Designing a minibinder against a PUA domain-containing protein

The target is a PUA domain-containing protein, or possibly one domain of it. The site is a surface assembled from helices, strands and loops, with nonpolar side chains lying among histidines and charged residues.

Target sequence: MKNALTKNDNPASQAMNMTNEWSMRKRRPVRRKNIAPLLKRLEQDLGVDLSVDGGFLEMAEYGPWTMVFVEKTPIVVEVLDDENERCVFLTLRGFLDNLDAKKWVEVDHGAIPFLMNGADCMVAGIHAAEDSVEAGDLVWIRDMTHKRPLALGWAVHDAENLVTETKGKGVKTMHWVGDELWEME

The starting design is a 71-residue minibinder: QVLNLTPEQFAKLMEMMADLGISPDEDQETIFGRLVEEFDENIDEVLEEGPEALSLYAKVYKAYRKVQANQ

Modelled complex:
């Protein structure tokens, strides 16, 4: 996939594609202490106090991503950004119980069909962004009415410019409702 | 076209087809196009209903795009 489409240095080369060949590898039970650093990053970066009390916890590798399962559902992801810095985030199923999390971007309903096909989110569809968003951050995309998680990916602009820019990409989609990761139980 | 539906999603889809009067004998492009149109017209209700309804919309939309591409 690094051929003609990458002649312009596509930064989303680690993004899941429609014919994703990744599988969960090295899936094994873990204890809370094994994921404590990830839980701390979620609190620091998203303001999320993720409840895993009494839950069955697992870790796995999913392509280049490190995954944490809570009660057999993928909930936490660790991924590297374009500068090889570690980023810790929730999956979209993880956001279902953490709707107060930071780093959100809101879109109008017209964007939803495109997001459901894995398309990048254009600034024209962005209604609002949470104040702490910086360019290069992981962000989650939600609808403006019900605040439902729709997709997540890499912000192209900070919060102010995501809303004020009139043309171009706003979020480079990494994971969306209906993709192969979402379809995992 | 095969959709990998959960039992809940399958039941919802069958209910939608019955309510819309969609015959299983229609061609796939017509079936999926009508379903996508219904989801688009009722997207607020889909979002309110929850993640499994939204996932069903995504599966139907993907199937519709695939059928169109094979034309």
């Amino acid at each position: 996939m690094k051929n003609a489409l990458t002649k312009n240095d596509n930064p989303a080369s680690q993004a899941m594609n429609m014919t994703n060949e990744w599988s969960m590898r090295k899936r094994r039970p873990v204890r809370r202490k094994n994921i404590a650093p990830l839980l701390k990053r979620l609190e620091q970066d998203l303001g999320v106090d993720l409840s895993v009390d009494g839950g069955f916890l697992e870790m796995a590798e999913y392509g280049p991503w490190t995954m944490v399962f809570v009660e057999k559902t993928p909930i936490v992801v660790e991924v590297l950004d374009d500068e090889n810095e570690r980023c810790v985030f929730l999956t979209l199923r993880g956001f279902l119980d953490n709707l107060d999390a930071k780093k959100w971007v809101e879109v109008d309903h017209g964007a939803i069909p495109f997001l459901m096909n894995g398309a990048d989110c254009m600034v024209a569809g962005i209604h609002a962004a949470e104040d702490s968003v910086e360019a290069g951050d992981l962000v989650w995309i939600r609808d403006m009415t019900h605040k439902r998680p729709l997709a997540l990916g890499w912000a192209v602009h900070d919060a102010e410019n995501l809303v004020t820019e009139t043309k171009g990409k706003g979020v480079k989609t990494m994971h969306w409702v209906g993709d192969e990761l979402w379809e995992m139980e | 076209q095969v959709l990998n539906l959960t039992p809940e999603q399958f039941a919802k889809l069958m209910e939608m087809m019955a309510d819309l009067g969609i015959s299983p004998d229609e061609d796939q492009e017509t079936i999926f196009g009508r379903l996508v149109e219904e989801f688009d017209e009722n997207i607020d209700e889909v979002l309110e209903e929850g993640p499994e309804a939204l996932s069903l919309y995504a599966k139907v939309y993907k199937a519709y795009r695939k059928v169109q591409a094979n034309q």

All structures and binding outcomes described here come from computer prediction, not from measurement.

In the starting model, the binder's second helix sets I43, D44, L47 and E48 against a patch made of target H109, I112, D143, H146 and R148. Its third helix runs across target L96, M116, V177, W182 and E183. Each trial makes one mutation in the best design so far, and only a mutation that comes out ahead is carried forward.

The first trial is L47→I, in the binder's second helix. The leucine rests against target H109, I112, D143, H146 and R148, with a backbone hydrogen bond to R148. The modelled interface deteriorates, and the binder can no longer be placed reliably. Isoleucine is just as large and greasy but branches closer to the backbone, so shape probably matters here. Leucine stays.

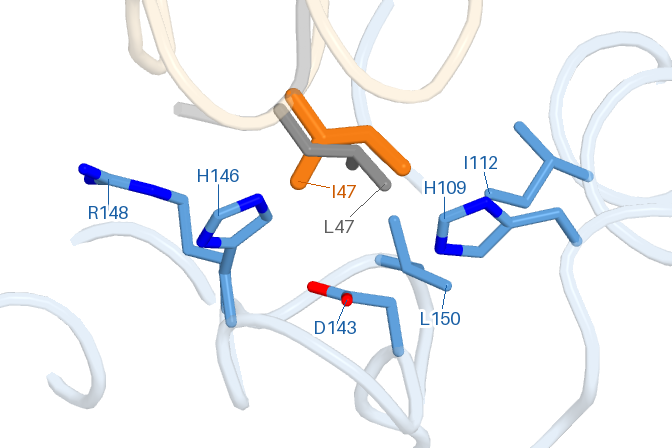
L47→I beside target H109, I112, H146 and R148, with the old side chain gray, the new one orange and target residues blue. Only one of the repeated predictions is pictured each time, with dashes for its possible hydrogen bonds; only those that persist from model to model count as bonds in the text.

In the third helix, S55→D replaces a serine that touches target W182 and hydrogen bonds to both W182 and E183. The mutation is predicted to be beneficial and is kept. Aspartate retains only the hydrogen bond to W182, but other binder residues adjust: K62 gains a salt bridge to target E183 and a hydrogen bond to the backbone of G178, Y61 meets target M116, and K59 stops packing against E183. The gain may owe more to this rearrangement than to the aspartate's own contact.

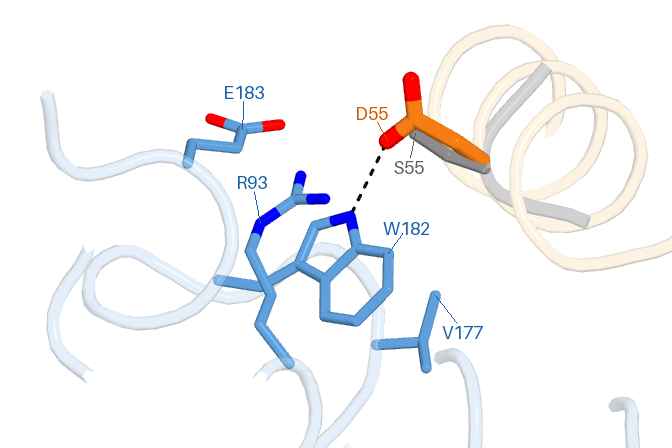
S55→D with target R93, V177, W182 and E183.

L47→F puts an aromatic ring in place of the binder leucine that lies among target H109, I112, D143, H146 and R148. Predicted affinity is far lower, and the mutation is dropped. No dependable arrangement of the complex emerges, perhaps because the rigid ring is too bulky for the space.

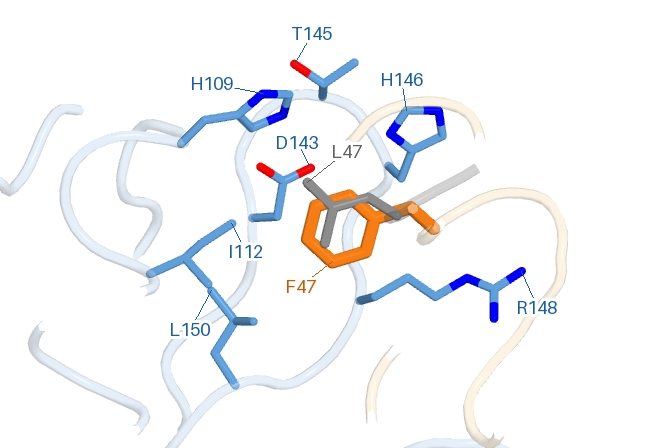
L47→F among target H109, I112, D143, H146, R148 and L150.

Y61→L changes a third-helix tyrosine that leans on target M116 and N117. The modelled interface improves, so L61 joins D55 in the best design so far. Leucine keeps the contact with M116 and gives up N117. A compact nonpolar side chain may suit the flexible methionine better than a large ring with a polar tip.

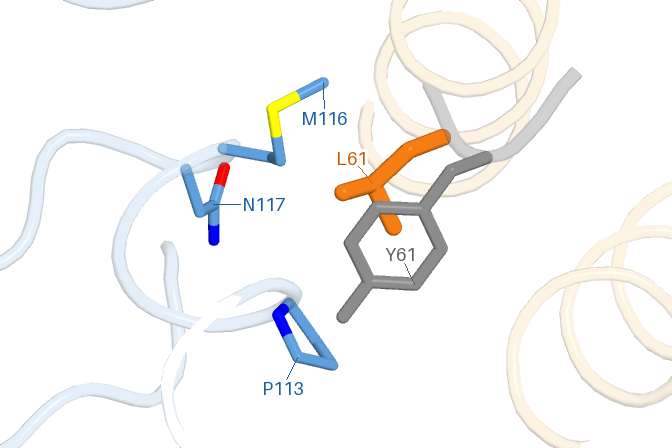
Y61→L next to target P113, M116 and N117.

Q28→W alters a second-helix glutamine that has no consistent contact with the target. The variant comes out behind in the prediction and is set aside. Tryptophan finds no lasting partner either, so the contacts do not explain the loss.

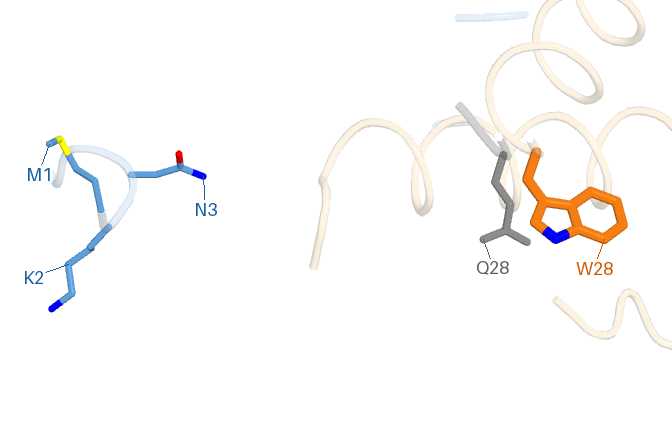
Q28→W with target M1, K2 and N3.

Further along that helix, D40→E lengthens an aspartate that only grazes target P113. Predicted affinity is higher, and E40 is carried forward with D55 and L61. The glutamate now packs against P113. Its extra methylene group probably supplies the reach to meet the proline ring while leaving the charge unchanged.

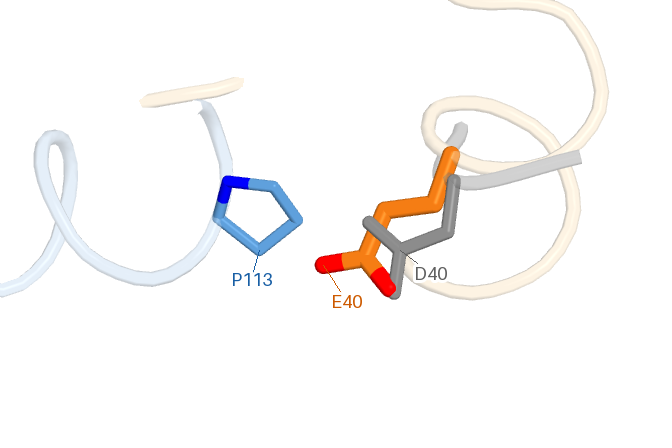
D40→E beside target P113.

E38→H replaces a nearby binder glutamate that does not engage the target. The mutation is predicted to be neutral and is not kept. Histidine also stays out of the interface, which suggests that the negative charge here matters little to the target.

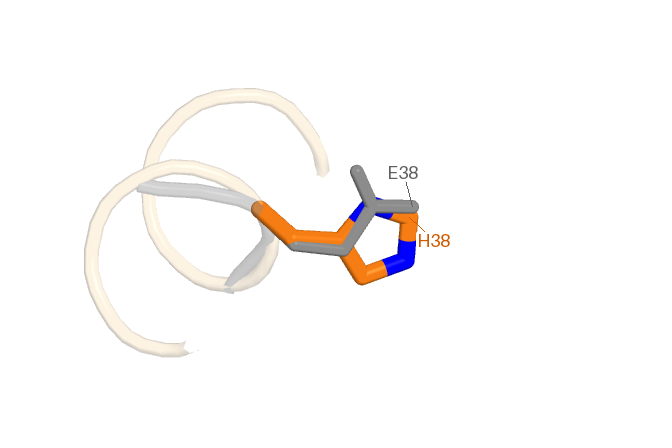
E38→H, with the old binder laid onto the new pose and no target residue near enough to draw.

I43→V trims a second-helix isoleucine that sits against target H109 and I112. The two designs come out about level in the prediction, so isoleucine remains. Valine holds the same partners, and elsewhere binder D55 picks up a salt bridge to target R93. The smaller branched side chain seems adequate, although the new bridge could be offsetting a small loss of packing.

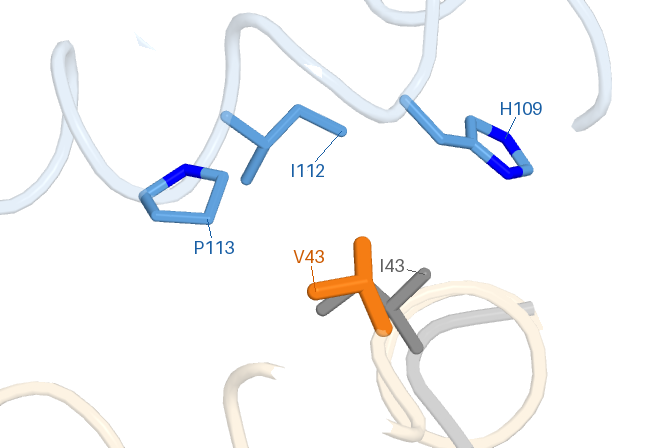
I43→V with target H109, I112 and P113.

Q28→E adds a negative charge to the binder where glutamine has no regular target partner. Predicted affinity is essentially unchanged, and Q28 stays. Glutamate forms no stable contact either. The earlier penalty at this position therefore looks specific to tryptophan, rather than a sign that glutamine is needed.

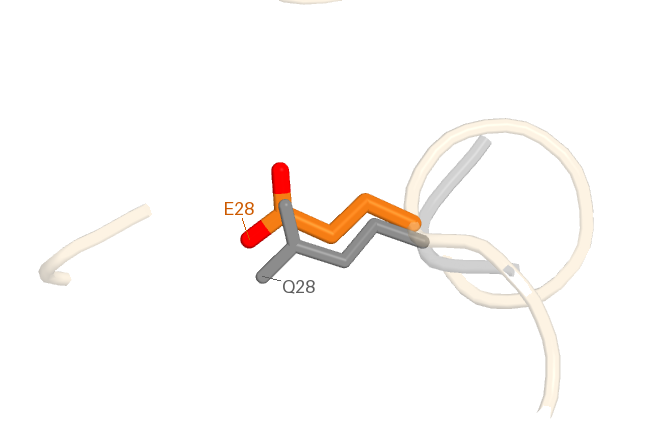
Q28→E, with no target residue close enough to be shown.

In the third helix, A53→V enlarges an alanine that lies outside the contact surface. The modelled interface neither improves nor deteriorates appreciably, and alanine is retained. Valine does not settle against the target, so its added bulk presumably has nothing to contribute there.

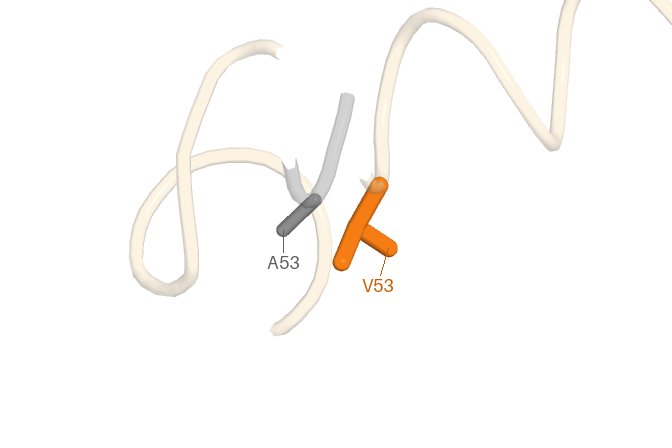
A53→V, with no target residue within drawing range.

E48→Q removes the charge from a second-helix glutamate that touches target H146 and makes a backbone hydrogen bond to R148. The result is a near tie by the score, leaving E48 in place. Glutamine preserves both interactions. They plausibly depend on the backbone and the side chain's general shape more than on its charge.

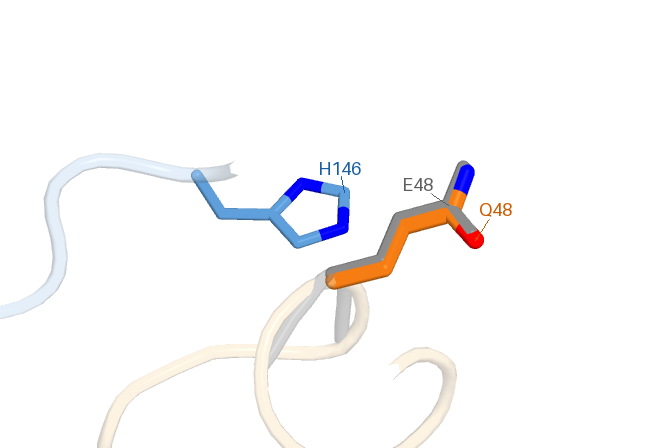
E48→Q beside target H146.

G50→W falls in the loop between the binder's second and third helices, where glycine just brushes target R148. The variant is inferior by the score and is discarded. Tryptophan does make new contacts, lying against target L96, R148 and P149, but more contact need not mean a better design. Glycine allows backbone angles that other residues find costly, and replacing it may strain the turn.

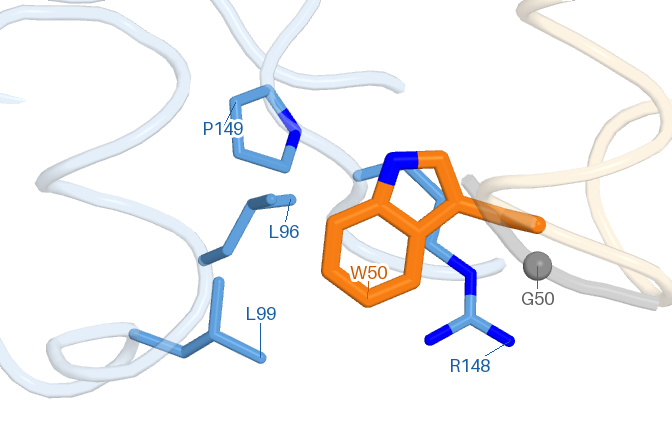
G50→W with target L96, L99, R148 and P149.

L54→N swaps in a polar side chain of similar size for a third-helix leucine nestled against target M116, L150 and V177. The modelled interface deteriorates sharply, and leucine is retained. The prediction gives no trustworthy placement for this variant. The leucine's partners are all nonpolar, so an amide would likely have to shed its water without finding hydrogen bonds in return.

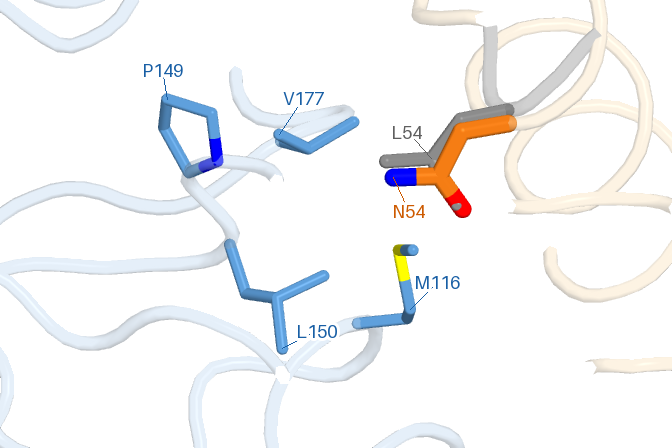
L54→N among target M116, P149, L150 and V177.

L47→R introduces a long, positively charged side chain where the binder's leucine meets target H109, I112, D143, H146 and R148. It is predicted to be strongly deleterious and is not adopted. The binder's position on the target becomes uncertain. Although D143 could in principle pair with arginine, the cost of burying a charge near R148 probably outweighs any such attraction.

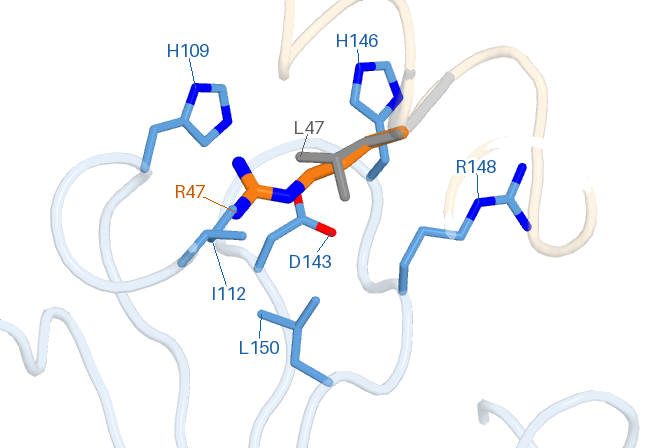
L47→R laid onto the earlier design's pose, with target H109, I112, D143, H146 and R148.

L47→K tries a slimmer cation in place of that same leucine, between the target's H109 and I112 on one hand and D143, H146 and R148 on the other. It comes out far behind in the prediction, so L47 stays. Again there is no reliable pose to inspect. Charge may contribute, but it cannot account for isoleucine and phenylalanine. A reading that fits all four replacements is that this patch prefers both the shape and the nonpolar character of leucine.

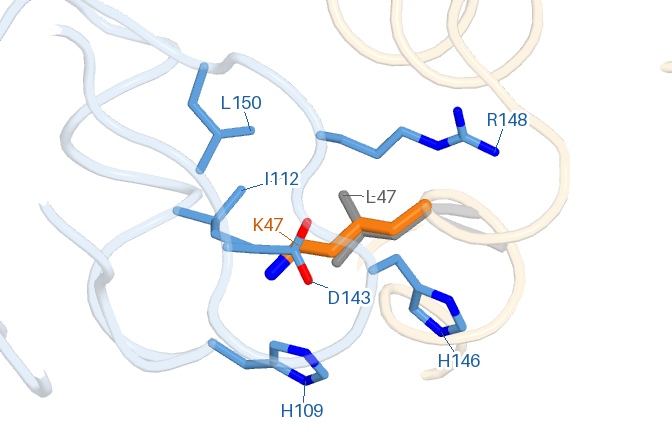
L47→K laid onto the earlier design's pose, with target H109, I112, D143, H146 and R148.

The best design overall carries D40→E, S55→D and Y61→L: QVLNLTPEQFAKLMEMMADLGISPDEDQETIFGRLVEEFEENIDEVLEEGPEALDLYAKVLKAYRKVQANQ

Its predicted affinity is far higher than that of the starting design, and its interface is modelled with confidence.

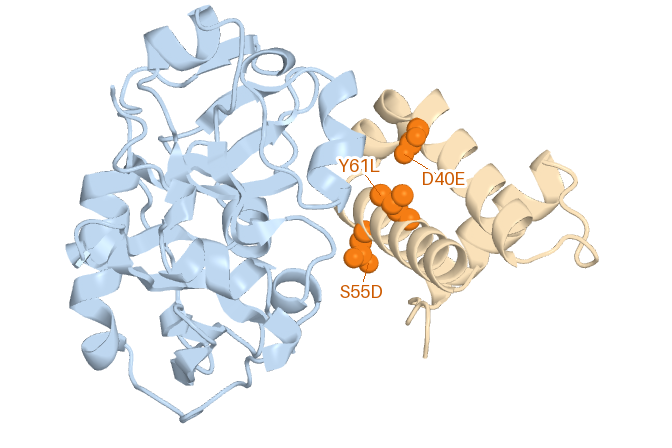
The whole final complex, with the target pale blue, the binder pale orange and the side chains changed by D40→E, S55→D and Y61→L as orange spheres.

What does this target want from a binder? The predictions favor two leucine anchors: L47 against target H109, I112, D143, H146 and R148, and L54 against target M116, L150 and V177. Around them they favor medium-sized nonpolar side chains, with isoleucine or valine at binder position 43 and leucine at 61 facing target M116. At position 40 they prefer a glutamate, long enough to reach target P113.

Polar contacts complete the modelled interface. Aspartate is favored over serine at binder position 55, where it hydrogen bonds to target W182 while binder K62 engages target G178 and E183. Position 48 accepts glutamate or glutamine. Binder D44 bonds to target T145 and H146, and binder R65 to target N117, though no trial tests either directly.

The predictions argue against reshaping, enlarging or charging L47, making L54 polar, or placing tryptophan at binder position 28 or 50. They offer no reward for the other changes tried away from the interface.